# A nanobody against a thioredoxin-like protein, mutation by mutation

An arginine projects from a helix of the target, next to a tryptophan and a turn away from a phenylalanine, placing a positive charge amid aromatic surface. It marks the binding site on a thioredoxin-like fold domain-containing protein from Candidatus Desantisbacteria. All structures and outcomes described here are computed, and none has been measured at the bench.

Target sequence: MIDIGVDWKCDFGEENIKLTDIESGRGRLMEFKVFGTKECPECKASMKQLDFYLKRWEVSDQVGLCFYDMETVEGLVEGAYNEVVKIPTTVLVNTVGHLARWEGIVPPAVDVKLYLSDAIMERREKVA

Starting nanobody: QVQLQESGGGLVQPGGSLRLSCAASGFTFSTYDMSWVRQAPGEGREWVSDIDSLLNLTFYADSVKGRFTIARDNVKNTLYLLMDSLKSDDTAVYYCARINPYYYVPDNGYDHWGQGTQVTVSS

Predicted complex (target, then binder):
């Protein structure tokens, strides 16, 4: 089975995410941008692992995940804006700017959890 | 050498309870997220529960929420799964697994597994 079970295209509708959307619980707080190619095993691993964490920690509706294919014009342009020089490169952004960056590696779970800790705790408080 | 050893499985009637233990050695237990994963006969492995080391939070599969409780004792280096209101569908081999926090490992990030302990729920 080669099916990884994840749609890797970017959700361009998030370009309109605002603070009011976040307060209502319908907007996204942050977005992971993963730059790579479809043949890159570590790039695939980054996407799969991040998707797993977002679902496991129940924050996938608050934290976006988007793949930028550096073999496309659109991906190359976005990679240039983010100064991508090696793959995979993962950038975590919010409405203010860049929060974190991982080059040449799959983002470690400890780092990802640390940056998502407020979202995870807020989700748990609303559900409890 | 990292070692994980489960115990506490057995035969129990529906509605019964069991406590599983996983003794950990060969690593700094308190800094690792840990999981319980189960495998029923003829099926793939199914995630049951996680307990993280950083946020002190627990997570459960929908199939076990409200019935199972994961806990850890960082002094005794032991992970627990307290299982209540057991059903026949809970019959499986239960594995303790360690999540690598520092780099990716295939199979959802579990870099070490115990040998498993059998839980059988039948009348």
């Amino acid at each position: 089975m080669i099916d990884i079970g994840v749609d890797w295209k970017c959700d361009f509708g998030e370009e309109n995410i605002k603070l009011t959307d976040i307060e209502s619980g319908r907007g996204r707080l942050m977005e992971f941008k993963v730059f790579g190619t479809k043949e890159c095993p570590e790039c695939k691993a980054s996407m799969k692992q991040l998707d797993f964490y977002l679902k496991r920690w129940e924050v996938s509706d608050q934290v976006g995940l988007c793949f930028y294919d550096m073999e496309t014009v659109e991906g190359l342009v976005e990679g240039a804006y983010n100064e991508v020089v090696k793959i995979p490169t993962t950038v975590l952004v919010n409405t203010v700017g860049h929060l974190a960056r991982w080059e040449g590696i799959v983002p470690p779970a400890v780092d990802v959890k640390l940056y998502l800790s407020d979202a995870i705790m807020e989700r748990r408080e609303k559900v409890a | 050498q990292v070692q994980l050893q489960e115990s506490g499985g057995g035969l129990v009637q529906p509605g019964g309870s069991l406590r599983l233990s996983c003794a950990a050695s060969g690593f700094t237990f308190s800094t690792y997220d840990m999981s319980w994963v189960r495998q029923a006969p003829g099926e793939g492995r199914e995630w049951v529960s996680d307990i993280d080391s950083l946020l002190n939070l627990t997570f459960y599969a929908d199939s076990v929420k409200g019935r199972f409780t994961i806990a850890r004792d960082n002094v005794k280096n032991t992970l627990y799964l307290l299982m209540d209101s057991l059903k026949s569908d809970d019959t499986a081999v239960y594995y303790c697994a360690r999540i690598n926090p520092y780099y990716y490992v295939p199979d959802n990030g579990y870099d070490h597994w115990g040998q498993g302990t059998q839980v059988t729920v039948s009348s």

Numbering runs sequentially along each chain, without an antibody scheme. The arginine is target Arg56, which pairs with binder Asp50. Binder Asp33 and Asp52 meet target Lys113, hydrophobic CDR2 residues cover the target helix running from there to Arg124, and CDR3 reaches target Gln49, Phe52 and Val110. Each step modifies the current lead, initially the starting nanobody.

## Step 1: p.Phe59Tyr

The mutation p.Phe59Tyr is predicted to be tolerated, without displacing the current lead. In CDR2, Phe59 rests against target Trp57 and Arg124. Tyrosine keeps the ring and adds a hydroxyl, but the variant cannot be placed reliably, so whether it keeps those contacts is unknown.

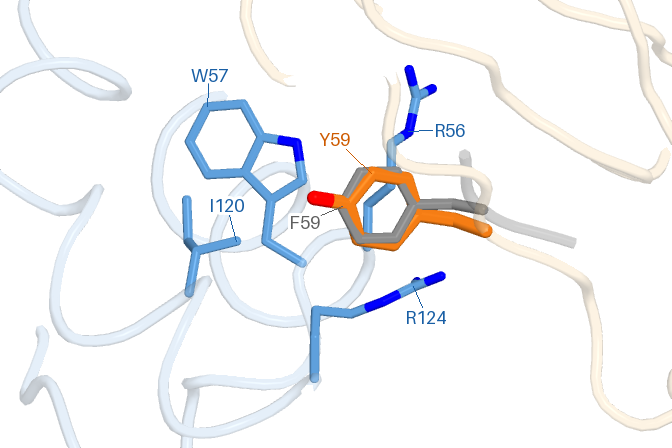
The site of p.Phe59Tyr, with the old side chain gray, the new one orange, and target Arg56, Trp57, Ile120 and Arg124 blue. In every panel, a dashed line is a polar contact in that particular model; a bond that most other predictions lack is treated as absent in the text.

## Step 2: p.Thr58Pro

With p.Thr58Pro the design ranks about level, and the mutation is set aside. Threonine and proline at this CDR2 position both form a backbone hydrogen bond to target Arg124, which may explain the indifference. Elsewhere, binder Pro101 loses its packing against target Val110.

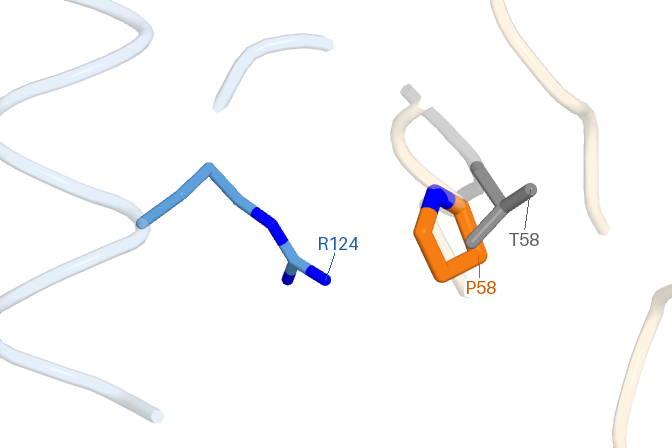
A close view of p.Thr58Pro beside target Arg124.

## Step 3: p.Phe59Tyr + p.Tyr102Ala

The pair p.Phe59Tyr + p.Tyr102Ala comes out behind in the prediction. Tyr102 in CDR3 lies against target Val110, and alanine offers much less hydrophobic surface. Since p.Phe59Tyr alone is neutral, suspicion falls on the alanine or the combination, although there is no dependable pose to inspect.

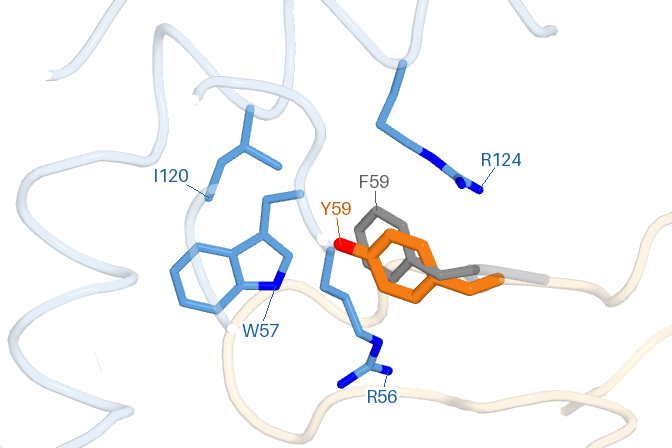
The p.Phe59Tyr mutation among target Arg56, Trp57, Ile120 and Arg124.

## Step 4: p.Asp33Ser + p.Tyr104Trp

Little change in affinity is expected from p.Asp33Ser + p.Tyr104Trp, and the current lead stays. Serine removes the CDR1 charge that pairs with target Lys113. Tryptophan enlarges the CDR3 ring that covers target Ala45, Gln49 and Val106. The new arrangement is uncertain, so both mutations may be harmless or their effects may cancel.

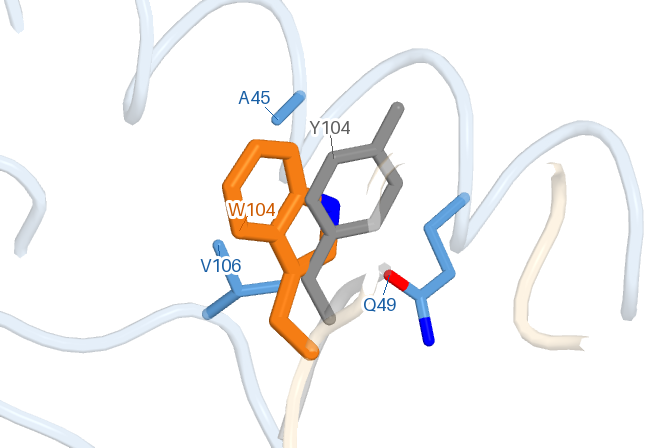
Target Ala45, Gln49 and Val106 around p.Tyr104Trp.

## Step 5: p.Asp50Ile + p.Asp52Leu

Together, p.Asp50Ile + p.Asp52Leu underperform in silico. These CDR2 aspartates form salt bridges with target Arg56 and Lys113, respectively. Hydrophobic replacements cannot balance those positive charges, a plausible cost, but the variant has no trustworthy pose and the blame cannot be divided.

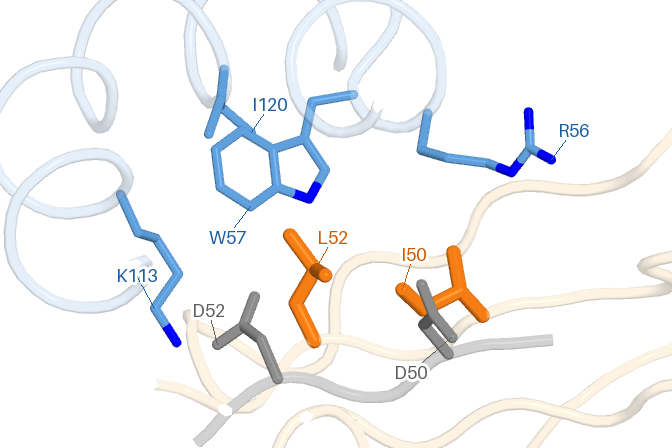
The mutations p.Asp50Ile + p.Asp52Leu with target Arg56, Trp57, Lys113 and Ile120.

## Step 6: p.Leu54Val

The ranking hardly moves with p.Leu54Val, which is not kept. Leu54 in CDR2 only grazes target Lys113 and Leu114, and the shorter valine makes no lasting contact. There seems to be little here to lose.

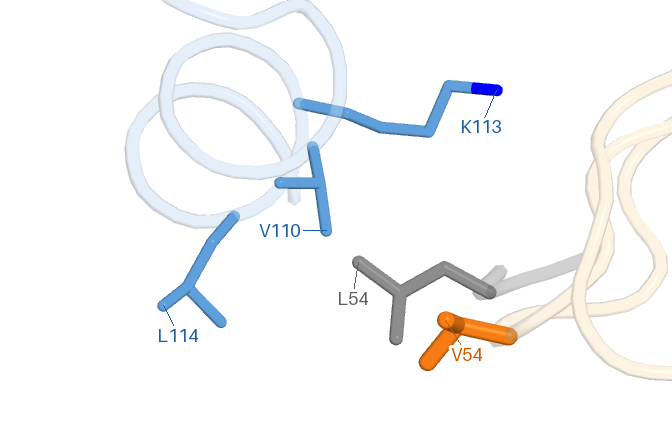
A view of p.Leu54Val near target Val110, Lys113 and Leu114.

## Step 7: p.Val105Gly

The mutation p.Val105Gly comes out far ahead in the prediction and gives a new current lead. Val105 in CDR3 has no persistent target contact, and glycine merely brushes target Phe52. The pose shifts, however, and neighbouring binder Pro106 settles against Phe52. Packing is lost between binder Asp50 and target Arg56, binder Pro101 and target Val110, and binder Tyr104 and target Ala45.

Valine's branched side chain restricts the backbone, whereas glycine allows much tighter turns. The gain therefore probably comes from letting the loop seat differently.

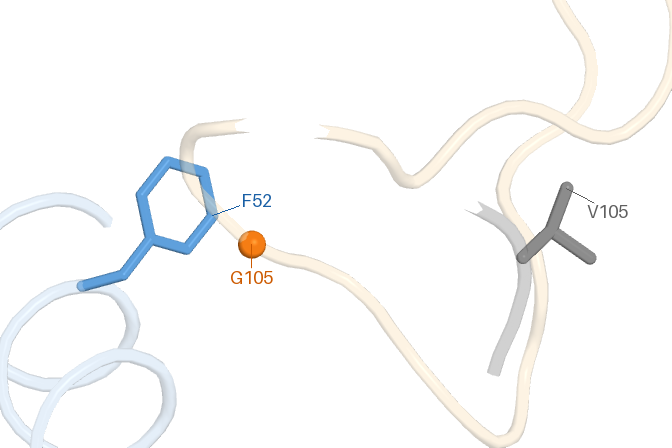
Target Phe52 and p.Val105Gly, with the old binder superposed on the new pose.

## Step 8: p.Phe59Leu + p.Tyr103Ser

On the Gly105 background, p.Phe59Leu + p.Tyr103Ser ranks about the same and is not adopted. Leucine trades the phenylalanine's contacts with target Trp57, Ile120 and Arg124 for Arg56, while serine in CDR3 gives up target Gln49. Binder Thr58 also loses its backbone hydrogen bond to target Arg124. In possible compensation, binder Pro101 and Tyr102 close on target Val110, and binder Tyr104 gains a backbone hydrogen bond to target Tyr53.

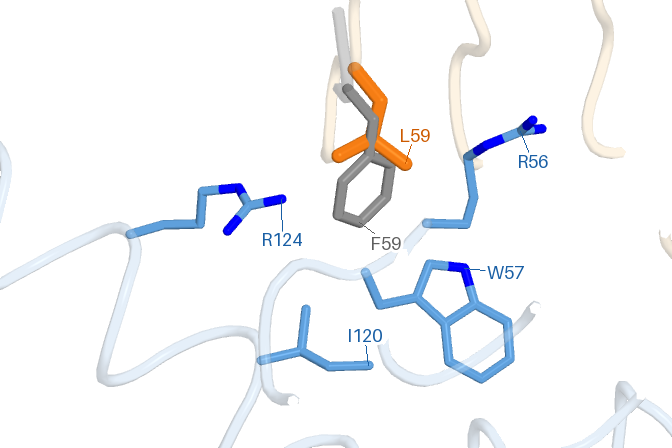
The site of p.Phe59Leu with target Arg56, Trp57, Ile120 and Arg124.

## Step 9: p.Phe59Trp + p.Tyr102Leu

The combination p.Phe59Trp + p.Tyr102Leu is expected to enhance affinity, and both mutations join the current lead. Tryptophan keeps target Trp57 and Arg124 and exchanges Ile120 for Glu58. Leucine preserves the main-chain hydrogen bond with target Ala109, which needs no particular side chain. The broader indole is an attractive explanation, though neither mutation is tested alone.

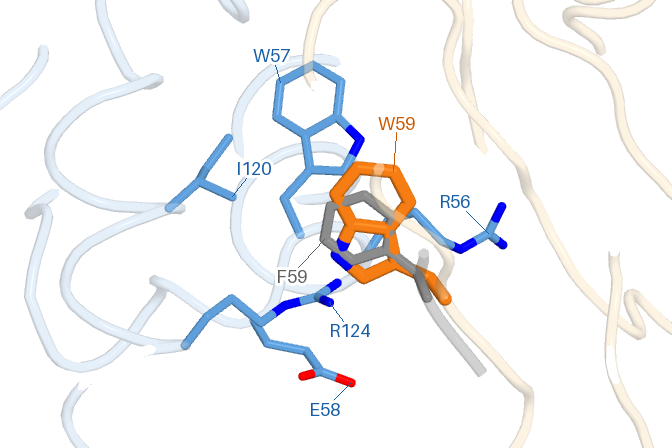
Target Arg56, Trp57, Glu58, Ile120 and Arg124 around p.Phe59Trp.

## Step 10: p.Leu57Ala + p.Leu102Tyr

In silico, p.Leu57Ala + p.Leu102Tyr outperforms the current lead and replaces it. Leu57 in CDR2 lies against target Met121 and Arg124, whereas alanine only skims Ile120 and Arg124. The restored Tyr102 keeps the main-chain bond with target Ala109.

Binder Trp59 now contacts target Ile120 and hydrogen-bonds to the backbone of target Trp57, while both it and binder Thr58 release target Arg124. A smaller neighbour may let the indole fit better, but the tyrosine could also contribute.

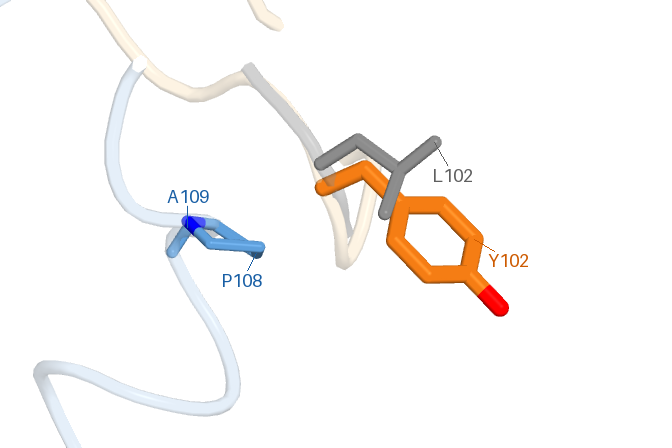
The p.Leu102Tyr mutation beside target Pro108 and Ala109.

## Step 11: p.Ala57Tyr + p.Tyr104Ser

The pair p.Ala57Tyr + p.Tyr104Ser is predicted to be severely damaging. In the current lead, Tyr104 lies against target Phe52 and Arg56 and hydrogen-bonds to the arginine. Serine has neither the ring nor the reach, and a tyrosine at binder position 57 might crowd Trp59 next to it. Without a reliable pose, both explanations stay open.

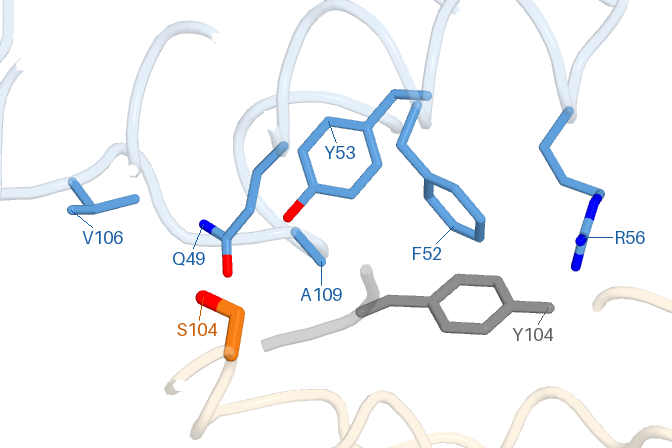
The p.Tyr104Ser mutation overlaid on the earlier pose, with target Gln49, Phe52, Tyr53 and Arg56 among the residues drawn.

## Step 12: p.Trp59Glu + p.Asp107Asn

With p.Trp59Glu + p.Asp107Asn the design ranks far lower. Trp59 contacts target Trp57, Glu58, Ile120 and Arg123, so glutamate would remove a broad surface and bring like charge near Glu58. Asparagine neutralizes the CDR3 aspartate that pairs with target Lys48. Either could hurt, and the variant's placement is too uncertain to decide.

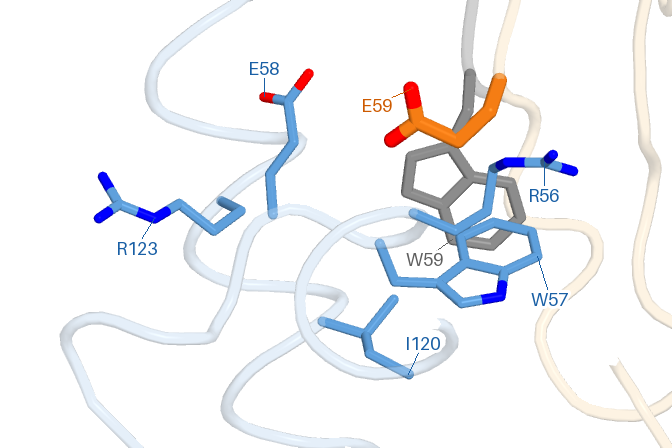
A view of p.Trp59Glu among target Arg56, Trp57, Glu58, Ile120 and Arg123.

## Step 13: p.Asp50Asn

The prediction for p.Asp50Asn is essentially unchanged, and aspartate stays. The salt bridge with target Arg56 dwindles to a glancing contact, so this charge appears dispensable in the current lead, at least when a polar residue of similar size replaces it.

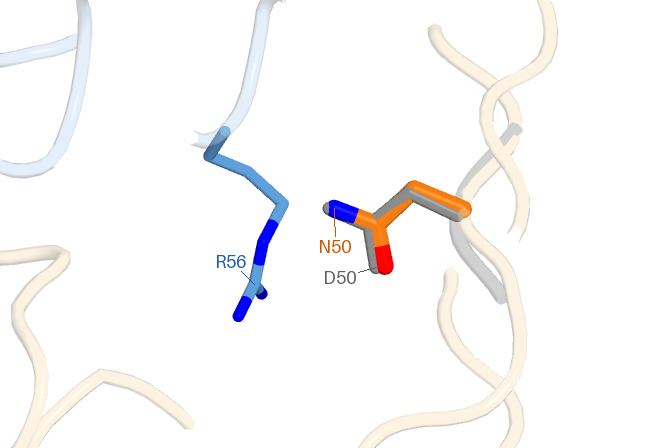
Target Arg56 beside p.Asp50Asn.

## Step 14: p.Leu55Thr + p.Tyr104Val

The mutations p.Leu55Thr + p.Tyr104Val are expected to reduce affinity sharply. Leu55 in CDR2 spans target Ser117, Ile120 and Met121, a largely hydrophobic patch that the shorter, polar threonine should cover poorly. Valine cannot reproduce the tyrosine's ring packing or its hydrogen bond to target Arg56. No convincing pose emerges, and again the loss of Tyr104 is not isolated.

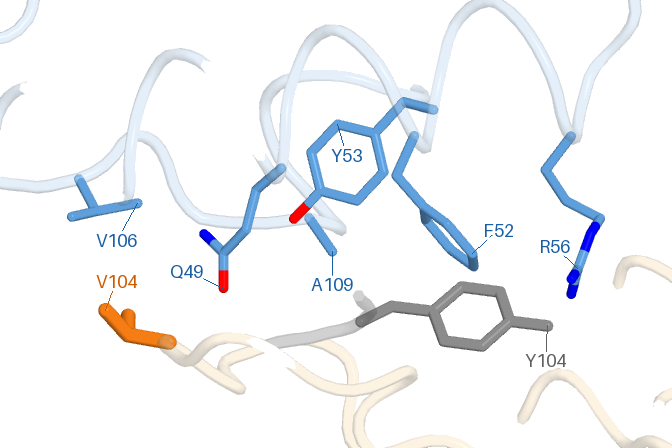
The p.Tyr104Val mutation superposed on the earlier pose, near target Gln49, Phe52, Tyr53 and Arg56.

## Step 15: p.Tyr110Arg

On its own, p.Tyr110Arg comes out far behind in the prediction. Tyr110 in CDR3 only brushes target Arg56, and its replacement finds no stable partner. The pose shifts: binder Trp59 loses target Ile120 and its hydrogen bond to target Trp57, and binder Tyr102 loses its bond with target Ala109. New packing of binder Ala57, Tyr102 and Tyr104 against target Arg124, Val110 and Gln49, respectively, does not compensate. Repulsion from Arg56 may be responsible, or the tyrosine may support the loop's shape.

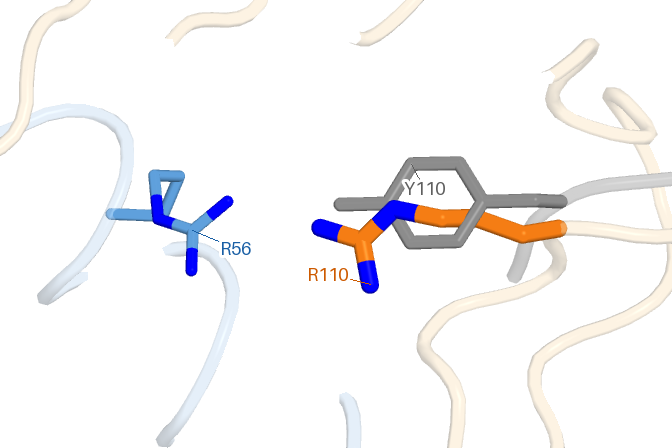
A close view of p.Tyr110Arg with target Arg56.

## Step 16: p.Asp52Leu + p.Asn56Gly

The variant p.Asp52Leu + p.Asn56Gly ranks lower. Leucine still lies along target Lys113 but cannot form the salt bridge, and glycine in CDR2 loses the backbone hydrogen bond to target Arg124. Binder Leu55 and Pro106 also slip from target Ile120 and Lys48, respectively. Both variants containing p.Asp52Leu fall behind, suggesting that this charge matters, although each carries a second mutation.

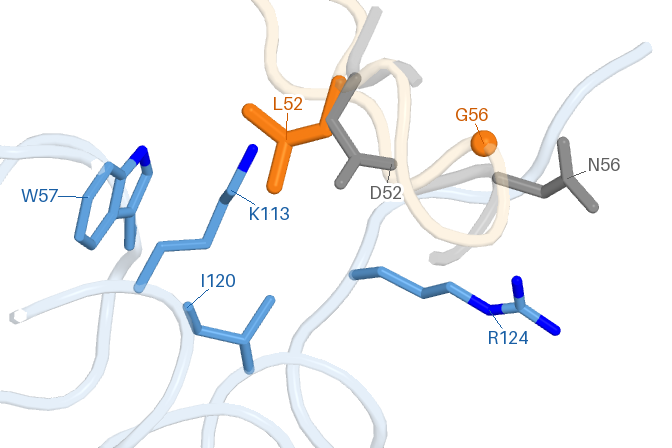
The mutations p.Asp52Leu + p.Asn56Gly with target Trp57, Lys113, Ile120 and Arg124.

## Step 17: p.Tyr103Val

The mutation p.Tyr103Val is predicted to be tolerated but is not carried forward. Packing against target Gln49 fades to a light touch. Binder Tyr102 exchanges its bond with target Ala109 for contact with Val110, and binder Tyr104 stops packing against target Arg56. The ring at position 103 seems to matter little.

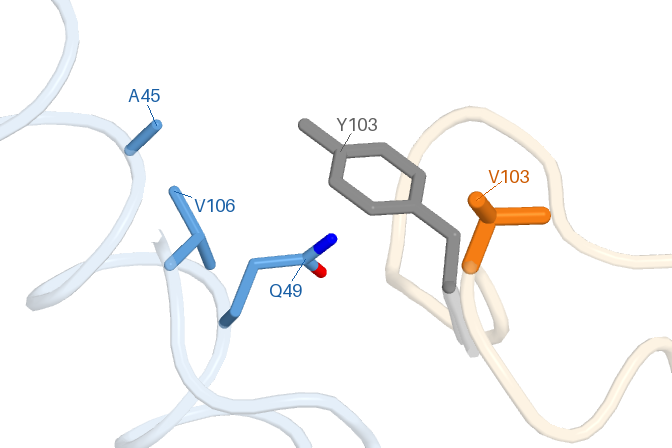
Target Ala45, Gln49 and Val106 around p.Tyr103Val.

## Step 18: p.Tyr103Val + p.Asp107Arg

In silico, p.Tyr103Val + p.Asp107Arg runs level with the current lead, which stays. Valine grazes target Gln49 and Tyr53, and arginine abandons the salt bridge with target Lys48. Since even charge reversal is tolerated here, the large loss in step 12 more likely comes from p.Trp59Glu.

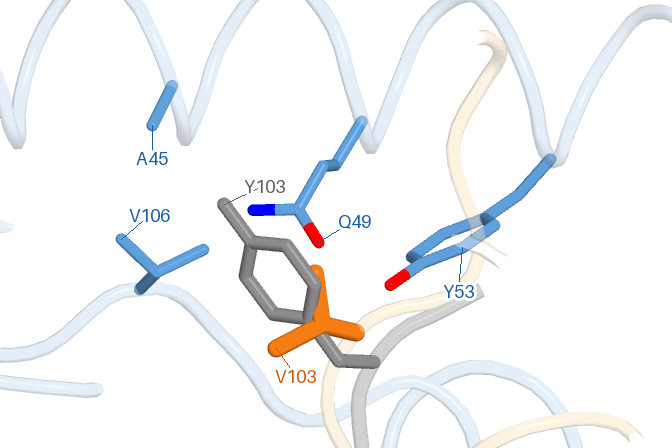
The p.Tyr103Val mutation with target Ala45, Gln49, Tyr53 and Val106.

## The design carrying p.Leu57Ala + p.Phe59Trp + p.Val105Gly

The best of the series is the design from step 10. It ranks far higher than the start, and its interface is predicted with confidence.

Final sequence: QVQLQESGGGLVQPGGSLRLSCAASGFTFSTYDMSWVRQAPGEGREWVSDIDSLLNATWYADSVKGRFTIARDNVKNTLYLLMDSLKSDDTAVYYCARINPYYYGPDNGYDHWGQGTQVTVSS

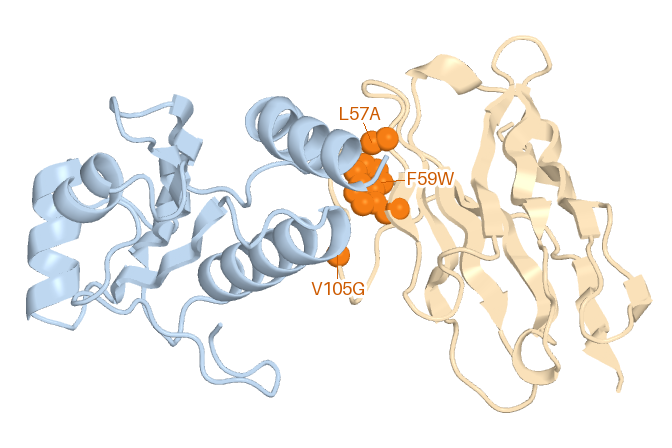
The whole final complex, with the target pale blue, the binder pale orange, and side chains that differ from the start as orange spheres.

## What this target wants from a binder

In CDR2, the predictions favor tryptophan at position 59, against target Trp57, Glu58, Ile120 and Arg123, together with a small residue at binder position 57. They also favor keeping Leu55 on the target's Ile120 and Met121 patch and Asp52 opposite target Lys113, though all this evidence comes from paired mutations.

In CDR3, the clearest preference is glycine at 105, with Pro106 beside it against target Phe52. An aromatic residue at binder position 104 appears to suit target Phe52 and Arg56, while binder positions 101 and 102 hold target Val110 and Ala109 through the backbone. Binder positions 54, 58, 103 and 107 accept substitutions, and position 50 accepts asparagine, so a modelled salt bridge is not always an important one.

The predictions argue against arginine at binder position 110, despite the tyrosine's slight contact there. With less certainty about individual causes, they also disfavor an acid at 59, small side chains at 104, alanine at 102 and leucine at 52.